# Design review: a minibinder against an Actinomycetes O-methyltransferase

The target was an O-methyltransferase from Actinomycetes, or possibly one domain of it.

Target sequence: MVEIGTGTGVSGIHLMRGMRHDGVLTTVDTEPDRQQLAREAYREAGFAANRSRFIPGAALDVLPRLTDGAYDLVFCDGDRLEYLDYLDESLRLLRPGGVVCFEGAFAQGRALDAAHQDPESLTLRELLRAVRDSTRLSPVLLPTDDGLLCAVRRP

Starting binder, 68 residues: SIAEIIEEFKEDFNEYLSEFIYYEEQLEKYKDDPKARKYIKKKMNELSKEFLKIYKEHREMYKEALKN

A model of the two together, with the target as the first chain:
């Protein structure tokens, strides 16, 4: 699995609980100090250190170095302005049948409101359209607090 | 069920997005007509508010279904 946006480790813990015992979470963040907090949180939650791999750096610098077709899941919780680029990289990184997820894809409705023309709202609206119109993806929309957009890569 | 909530939300979202795209095309078509643009923007606001209400309803049903 790949996570973009390590944060303080909350999402990573949830991802690892759903992961197979032989799975590894690769998590990317620009902030090594936040990754250190997440590393400690993973240990406190009972996950062995070899169940995770922390990569510091900008997501768009790190993702191209990851192996084509090697991943079951890409979880995007990084810079929402980069979500379209994360989608492109995820199509390369995922195996057929793999899943990409975008946290906050509806921005509490701002992405769906024509009155919001800020760059984040515009990017999220275009992301929703791109996933809906794609012939390579099967979308699942979850009406969470900020919205979760998931898509299954078709063969 | 959770599956029914998700499928209903997807159907409502697809209807909303199709209508939203239609209004975006109308804004470009009438870009030099301030009265038409004002009307179209009013309709887009009404559409967005209606869908946000639907979103909140689905969110509450989804959250309630997850508690069990």
């Amino acid at each position: 699995m790949v996570e973009i946006g390590t944060g303080t480790g909350v999402s990573g813990i949830h991802l690892m609980r759903g992961m197979r015992h032989d799975g590894v979470l690769t998590t990317v963040d620009t902030e090594p100090d936040r990754q250190q907090l997440a590393r400690e949180a993973y240990r406190e939650a009972g996950f062995a250190a070899n169940r995770s791999r922390f990569i510091p750096g900008a997501a768009l610098d790190v993702l191209p170095r990851l192996t084509d077709g090697a991943y079951d899941l890409v979880f995007c919780d990084g810079d929402r302005l980069e979500y379209l680029d994360y989608l492109d990289e995820s199509l390369r990184l995922l195996r057929p049948g793999g899943v990409v997820c975008f946290e906050g894809a509806f921005a509490q409705g701002r992405a769906l409101d024509a009155a919001h023309q800020d760059p984040e709202s515009l990017t999220l609206r275009e992301l929703l359209r791109a996933v809906r119109d794609s012939t390579r993806l099967s979308p699942v929309l979850l009406p969470t607090d900020d919205g979760l957009l998931c898509a299954v890569r078709r063969p | 069920s959770i599956a029914e909530i998700i499928e209903e939300f997807k159907e409502d979202f697809n209807e909303y997005l199709s209508e939203f795209i239609y209004y975006e095309e109308q804004l470009e078509k009438y870009k030099d007509d301030p009265k038409a643009r004002k009307y179209i923007k009013k309709k887009m606001n009404e559409l967005s508010k209606e869908f946000l209400k639907i979103y909140k309803e689905h969110r509450e049903m989804y959250k309630e279904a997850l508690k069990n």

All structures and binding outcomes described here were computational predictions, not laboratory measurements.

## 1. Design with R59H

R59H, applied to the starting binder, yielded about the same predicted binding. The model could not place the binder reliably with either arginine or histidine at this position in its second helix, so there were no contacts to compare. The starting sequence was kept.

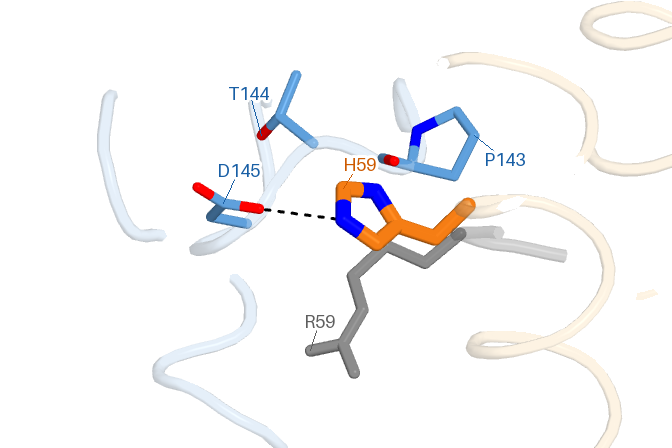
R59H near target Pro143, Thr144 and Asp145, with the old side chain gray, the new one orange and target residues blue. Here and below, any dashes link polar atoms that lie close in one sampled model; the description keeps to bonds found in a majority of the models.

## 2. Design with F51Y+Y55L

The F51Y+Y55L variant's predicted engagement with the target weakened. In the binder's second helix, position 51 gained a hydroxyl and position 55 lost its phenol ring. The binding mode remained uncertain, so contacts could not explain the decline. Neither replacement was kept.

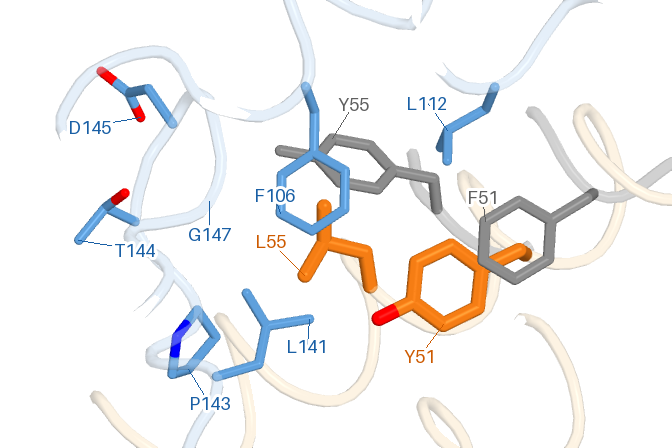
F51Y+Y55L with target Phe106, Leu112, Leu141 and the loop around Thr144.

## 3. Design with L17M+H58Y

For L17M+H58Y, computed affinity was higher than for the starting binder. A definite binding mode emerged: Met17, in the first helix, lay against target Arg129 and Arg132, while Tyr58, in the second, met target Pro143. Flexible methionine can follow the hydrocarbon stems of arginines, and aromatic rings pair well with proline, so either replacement could have helped. This became the best design so far.

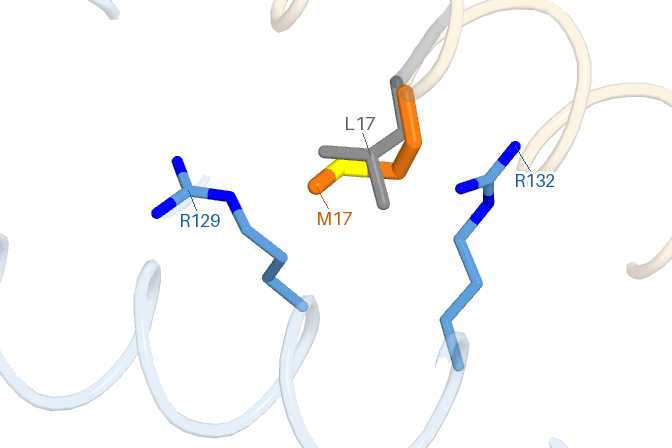
L17M beside target Arg129 and Arg132.

## 4. Design with F13L+S48R

According to the model, F13L+S48R greatly diminished binding. Phe13, in the binder's first helix, had rested among target Phe106, Leu112, Leu128 and Leu141. Ser48, in the second, had touched target Asp113 and hydrogen-bonded to the backbone of Leu112 and Ala114. The variant had no dependable placement. Leucine may have underfilled the hydrophobic patch, or arginine crowded a close backbone approach. Both were discarded.

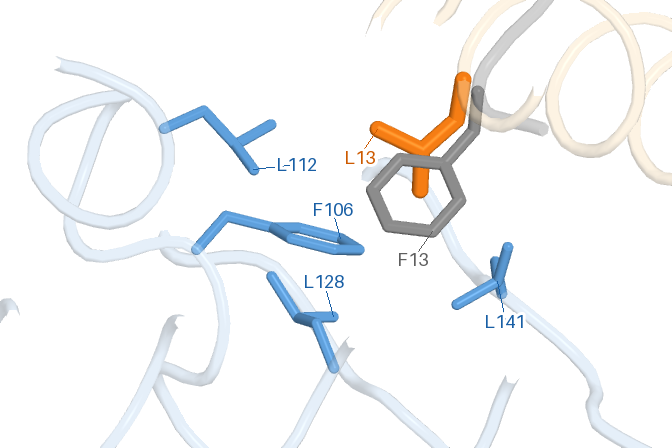
F13L among target Phe106, Leu112, Leu128 and Leu141.

## 5. Design with I6L+F9Y

With I6L+F9Y in place, the binder was predicted to bind far worse. In its first helix, Ile6 had contacted target Leu142, and Phe9 had sat against target Phe106, Leu141 and Pro143. Although both replacements were conservative, the binding mode became uncertain. A hydroxyl in nonpolar surroundings or the shifted branch of leucine could have been responsible. Neither was retained.

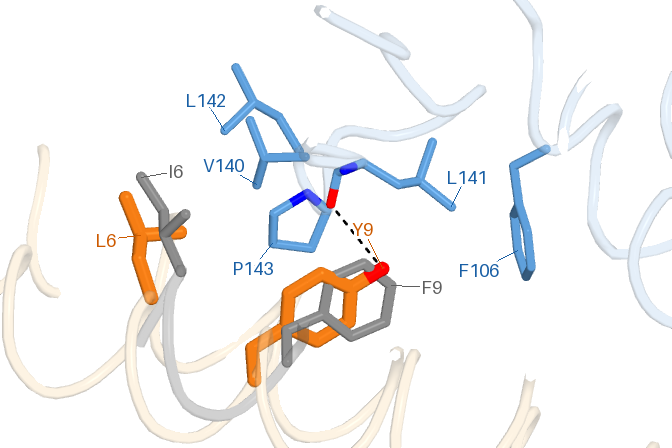
I6L+F9Y with target Phe106 and Val140 through Pro143.

## 6. Design with F20Y

F20Y yielded a binder predicted to be about equivalent to the best design so far. Tyrosine in the first helix touched target Ala114 and Arg125, just as phenylalanine had. The shared ring apparently did the work, with the hydroxyl finding no partner on the target. Phe20 stayed in place.

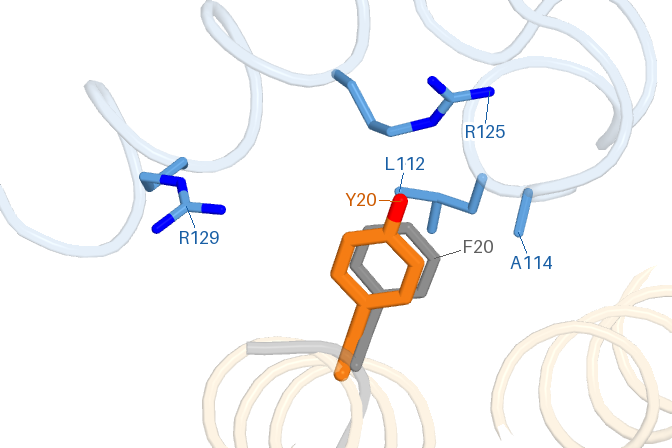
F20Y near target Leu112, Ala114, Arg125 and Arg129.

## 7. Design with K10N

The K10N variant's modelled engagement with the target strengthened. Lys10, in the first helix, had only grazed target Pro139 and Leu141. Asn10 settled against the target strand at Val140 and Leu141, hydrogen-bonding to the Leu141 backbone. A short amide is well suited to an exposed strand edge. Binder Tyr55 and Arg59 also gained hydrogen bonds to the target's Asp145 backbone, although Arg59 left Pro143. K10N was carried forward.

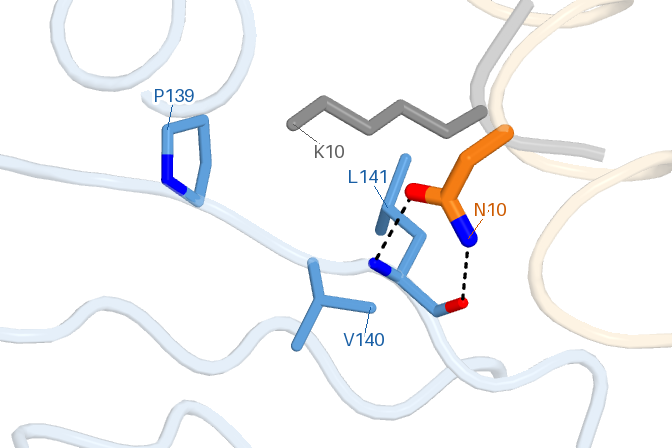
K10N beside target Pro139, Val140 and Leu141.

## 8. Design with S48F+Y55V+R59D

Predicted affinity for S48F+Y55V+R59D was lower than for the best design so far. All three replacements lay in the second helix. Phe48 touched target Gly109, Leu112 and Asp113 but could not make serine's backbone hydrogen bonds. Tyr55 had contacted target Phe106, Leu112 and Pro143 and bonded to the backbone of Thr144, Asp145 and Gly147, whereas Val55 reached only Phe106. Asp59 bonded to target Thr144 but gave up arginine's hold on Asp145.

Lost backbone bonds and a negative charge near the target's aspartate were plausible costs, though none was isolated. The set was dropped.

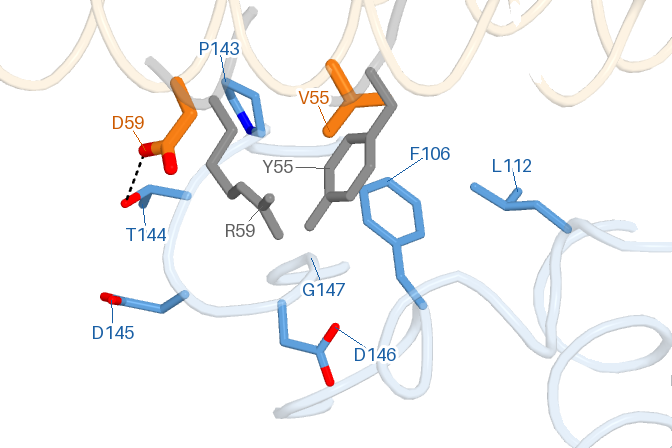
Y55V+R59D with target Phe106, Leu112 and Pro143 through Gly147.

## 9. Design with N10E

The model indicated that N10E diminished binding. Glu10 kept a hydrogen bond to the target's Leu141 backbone but lost contact with Val140. Elsewhere, binder Phe13 left target Phe106, and binder Tyr55 and Arg59 lost their bonds to the Asp145 backbone. Together with the lysine result, this suggested that the strand suited a compact neutral side chain better than a longer charged one. Asn10 was retained.

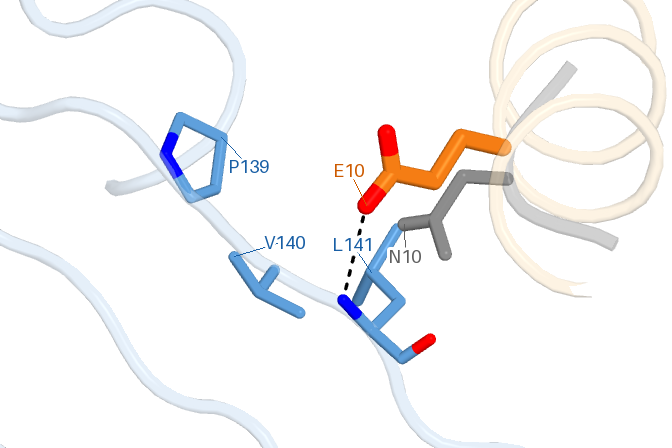
N10E beside target Pro139, Val140 and Leu141.

## 10. Design with F20Y+Y55H

With F20Y+Y55H in place, the binder was expected to bind better. Tyr20 preserved the contacts with target Ala114 and Arg125. His55 made a narrower set of contacts than tyrosine, keeping target Phe106, Pro143 and a hydrogen bond to the Thr144 backbone. Binder Arg59 exchanged its backbone bond to target Asp145 for a salt bridge, and binder Asn14 and Met44 gained contacts with target Arg132 and Ala114, respectively.

The smaller polar ring may have let neighboring residues settle more favorably. F20Y alone had made little difference, which pointed toward Y55H, but that comparison predated K10N. Both were carried forward.

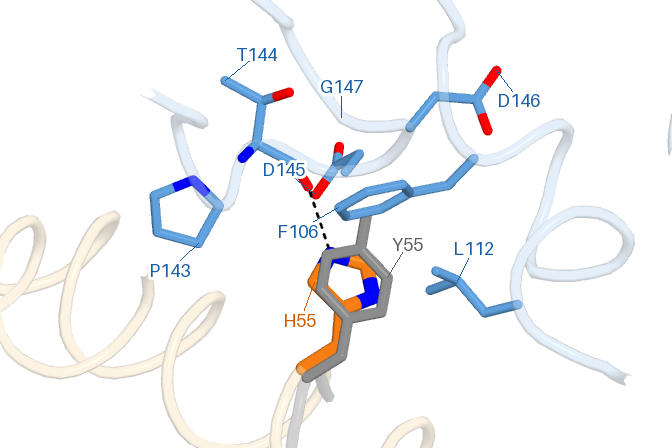
Y55H with target Phe106, Leu112 and Pro143 through Gly147.

## 11. Design with E24K+L52P

E24K+L52P yielded a much looser binder in the prediction. Glu24, in the first helix, had formed a salt bridge with target Arg129, and Leu52, in the second, had covered target Gly109, Leu112 and Asp113. Neither new residue held a lasting contact, and binder Met44 and Ser48 lost interactions nearby. Lysine could have repelled the arginine, while proline, lacking a backbone NH, probably disturbed the helix. Both were rejected.

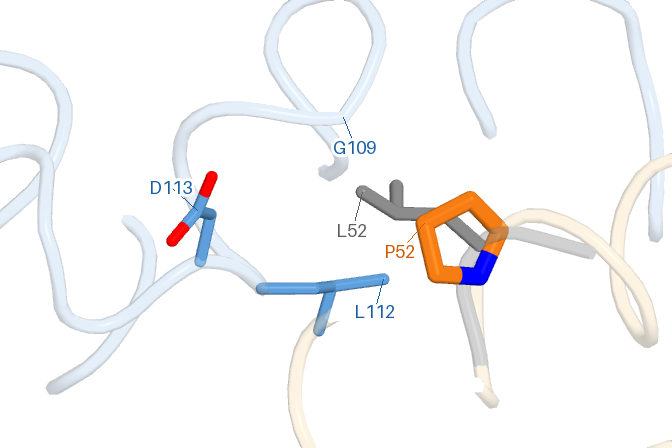
L52P near target Gly109, Leu112 and Asp113.

## 12. Design with M44Y+L52P

The M44Y+L52P variant's computed engagement with the target faded sharply. Tyr44, in the second helix, touched target Ala114 as methionine had, but Pro52 again lost leucine's contacts. Binder Asn14 also released target Arg132, and binder Tyr20 shifted from target Ala114 to Leu112. The repeated large decline implicated proline, although it was never tried alone. The best design so far was unchanged.

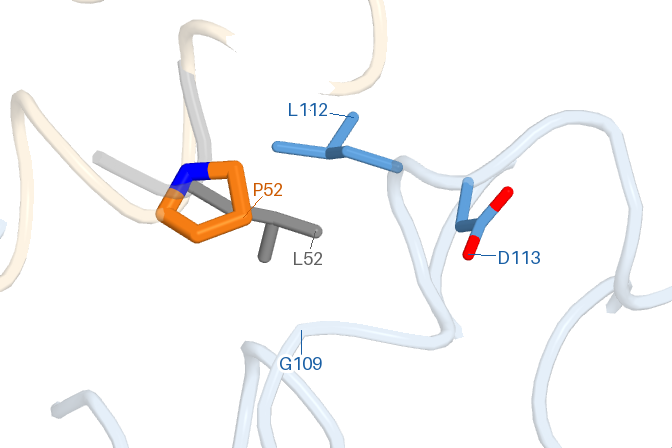
L52P with target Gly109, Leu112 and Asp113.

## 13. Design with I6R+Y20K+I21L

For I6R+Y20K+I21L, modelled affinity was far lower. Along the first helix, Ile6 had met target Leu142, Tyr20 had met Ala114 and Arg125, and Ile21 had met Arg129. The variant could not be positioned reliably. Arginine put a charge at a hydrophobic contact, and lysine replaced a ring beside a target arginine, so either could have been costly. The effect of I21L could not be separated, and none was kept.

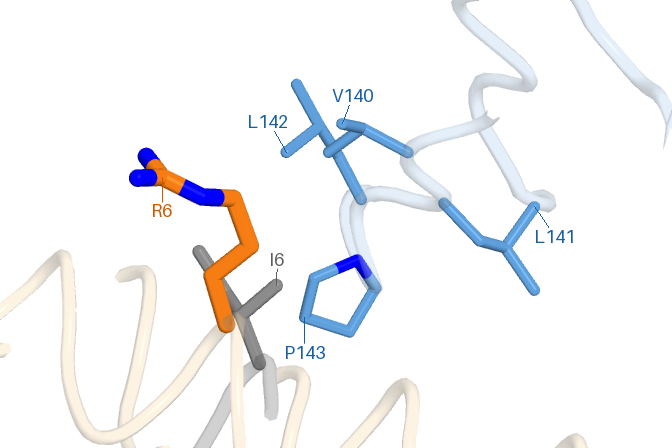
I6R beside target Val140 through Pro143.

## 14. Design with M17L+F51Y+R59S

In the model, M17L+F51Y+R59S strongly diminished binding. Leu17 kept target Arg132 but exchanged Arg129 for Leu112. Phe51 had rested on target Leu112, whereas Tyr51 only brushed Phe106. Ser59 hydrogen-bonded to target Asp145 and the Pro143 backbone, but the salt bridge was gone. Binder Asn14 also lost its bonds to target Arg132. New hydrophobic contacts elsewhere apparently did not compensate, and all three replacements were dropped.

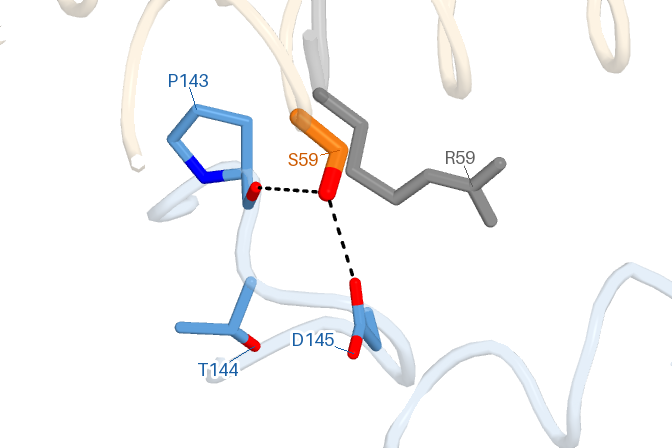
R59S beside target Pro143, Thr144 and Asp145.

## 15. Design with L52W

With L52W in place, the binder was predicted to bind worse. Trp52 kept target Gly109 and Leu112, added Phe106 and Gln108, and lost Asp113. Meanwhile, binder Ser48 lost its hydrogen bond to the target's Ala114 backbone, and binder Asn14 lost its bonds to target Arg132. The bulky ring may have displaced the binder enough to cost more than its added surface gained. Leu52 stayed.

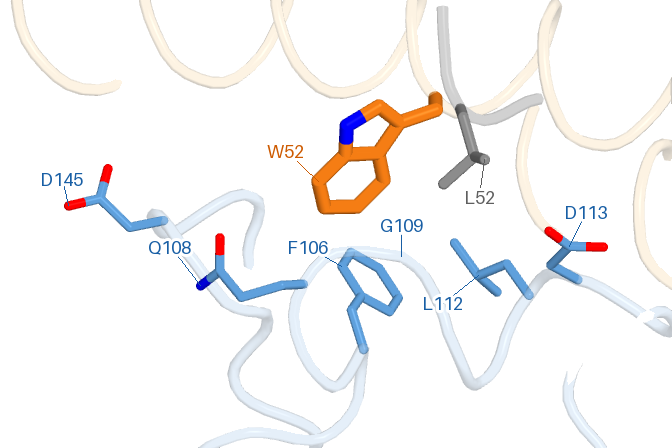
L52W with target Phe106, Gln108, Gly109, Leu112, Asp113 and Asp145.

## 16. Design with Y16W+S18D+F51M

Y16W+S18D+F51M yielded a tighter predicted binder. In the first helix, Trp16 stayed against target Leu112 without tyrosine's backbone hydrogen bond, and Asp18 turned serine's hydrogen bond with target Arg132 into a salt bridge. Met51 preserved phenylalanine's contact with Leu112. Binder Phe13 and Met17 gained target Leu112 and Leu128, respectively.

Charge pairing and a closer hydrophobic fit may have outweighed the losses, which included the salt bridge from binder Glu24 to target Arg129. No single replacement could be credited, and all three were carried forward.

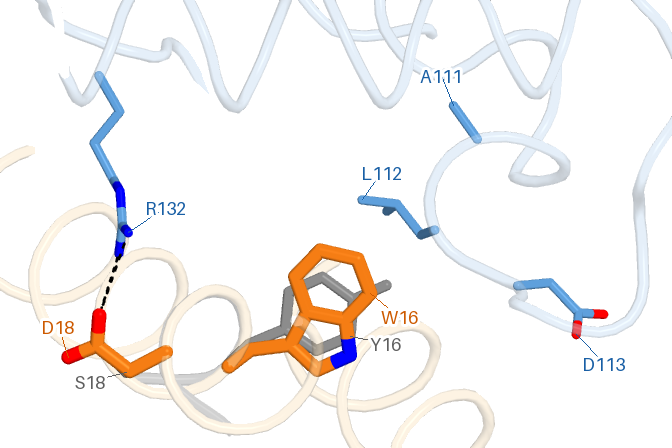
Y16W+S18D with target Ala111, Leu112, Asp113 and Arg132.

## 17. Design with F9G+W16L

The F9G+W16L variant's predicted engagement with the target fell steeply. Binder Phe9 had contacted target Phe106, Leu141 and Pro143, and binder Trp16 had covered target Leu112. Without those rings, no trustworthy binding mode remained. Both replacements removed hydrophobic surface, and glycine may also have destabilized the first helix. Neither was kept.

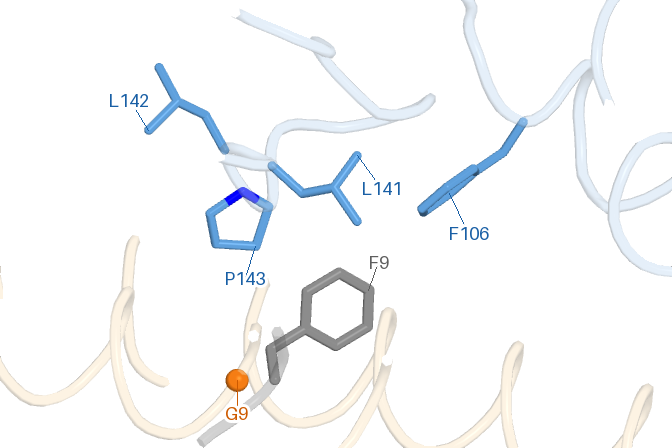
F9G near target Phe106, Leu141, Leu142 and Pro143.

## Final design and what the predictions favored

Design 16 was the best overall, carrying K10N+Y16W+L17M+S18D+F20Y+F51M+Y55H+H58Y. Its interface was modelled confidently, and it was predicted to bind far better than the starting binder.

Final sequence: SIAEIIEEFNEDFNEWMDEYIYYEEQLEKYKDDPKARKYIKKKMNELSKEMLKIHKEYREMYKEALKN

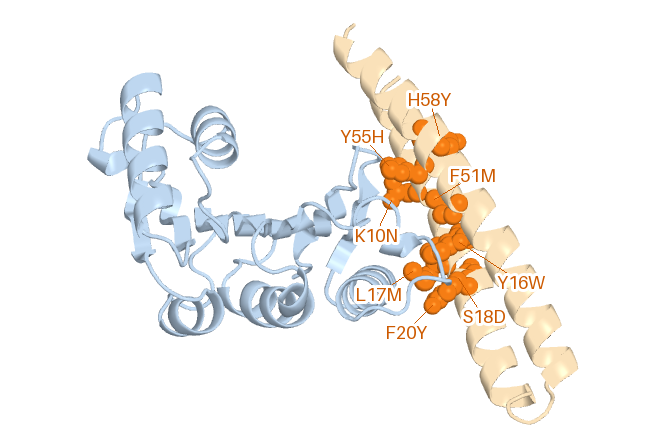
The final complex, with the target pale blue, the binder pale orange and side chains that differ from the start as orange spheres.

The predictions favored hydrophobic coverage of target Phe106, Leu112, Leu128 and Leu141 through Pro143. Binder Ile6, Phe9, Phe13 and Trp16 supplied it from the first helix, and Met51, Leu52 and Tyr58 from the second. Binder Met17, Tyr20 and Ile21 lay along the target's arginines at 125, 129 and 132.

Around this core, the model preferred compact polar side chains against the target backbone: Asn10 at Leu141, Ser48 at Ala114 and His55 at Thr144. Complementary charges also featured, with binder Asp18 at target Arg132 and binder Arg59 and Lys63 near target Asp145. Lys63 held that salt bridge in the final model.

The clearest things to avoid, each tried alone, were a long charged residue at binder position 10 and tryptophan at 52. Evidence from combined replacements also argued against proline at 52, smaller side chains at 9, 13 or 16, bulk at 48, aliphatic residues at 55, tyrosine at 51 and positive charge at 6 or 20.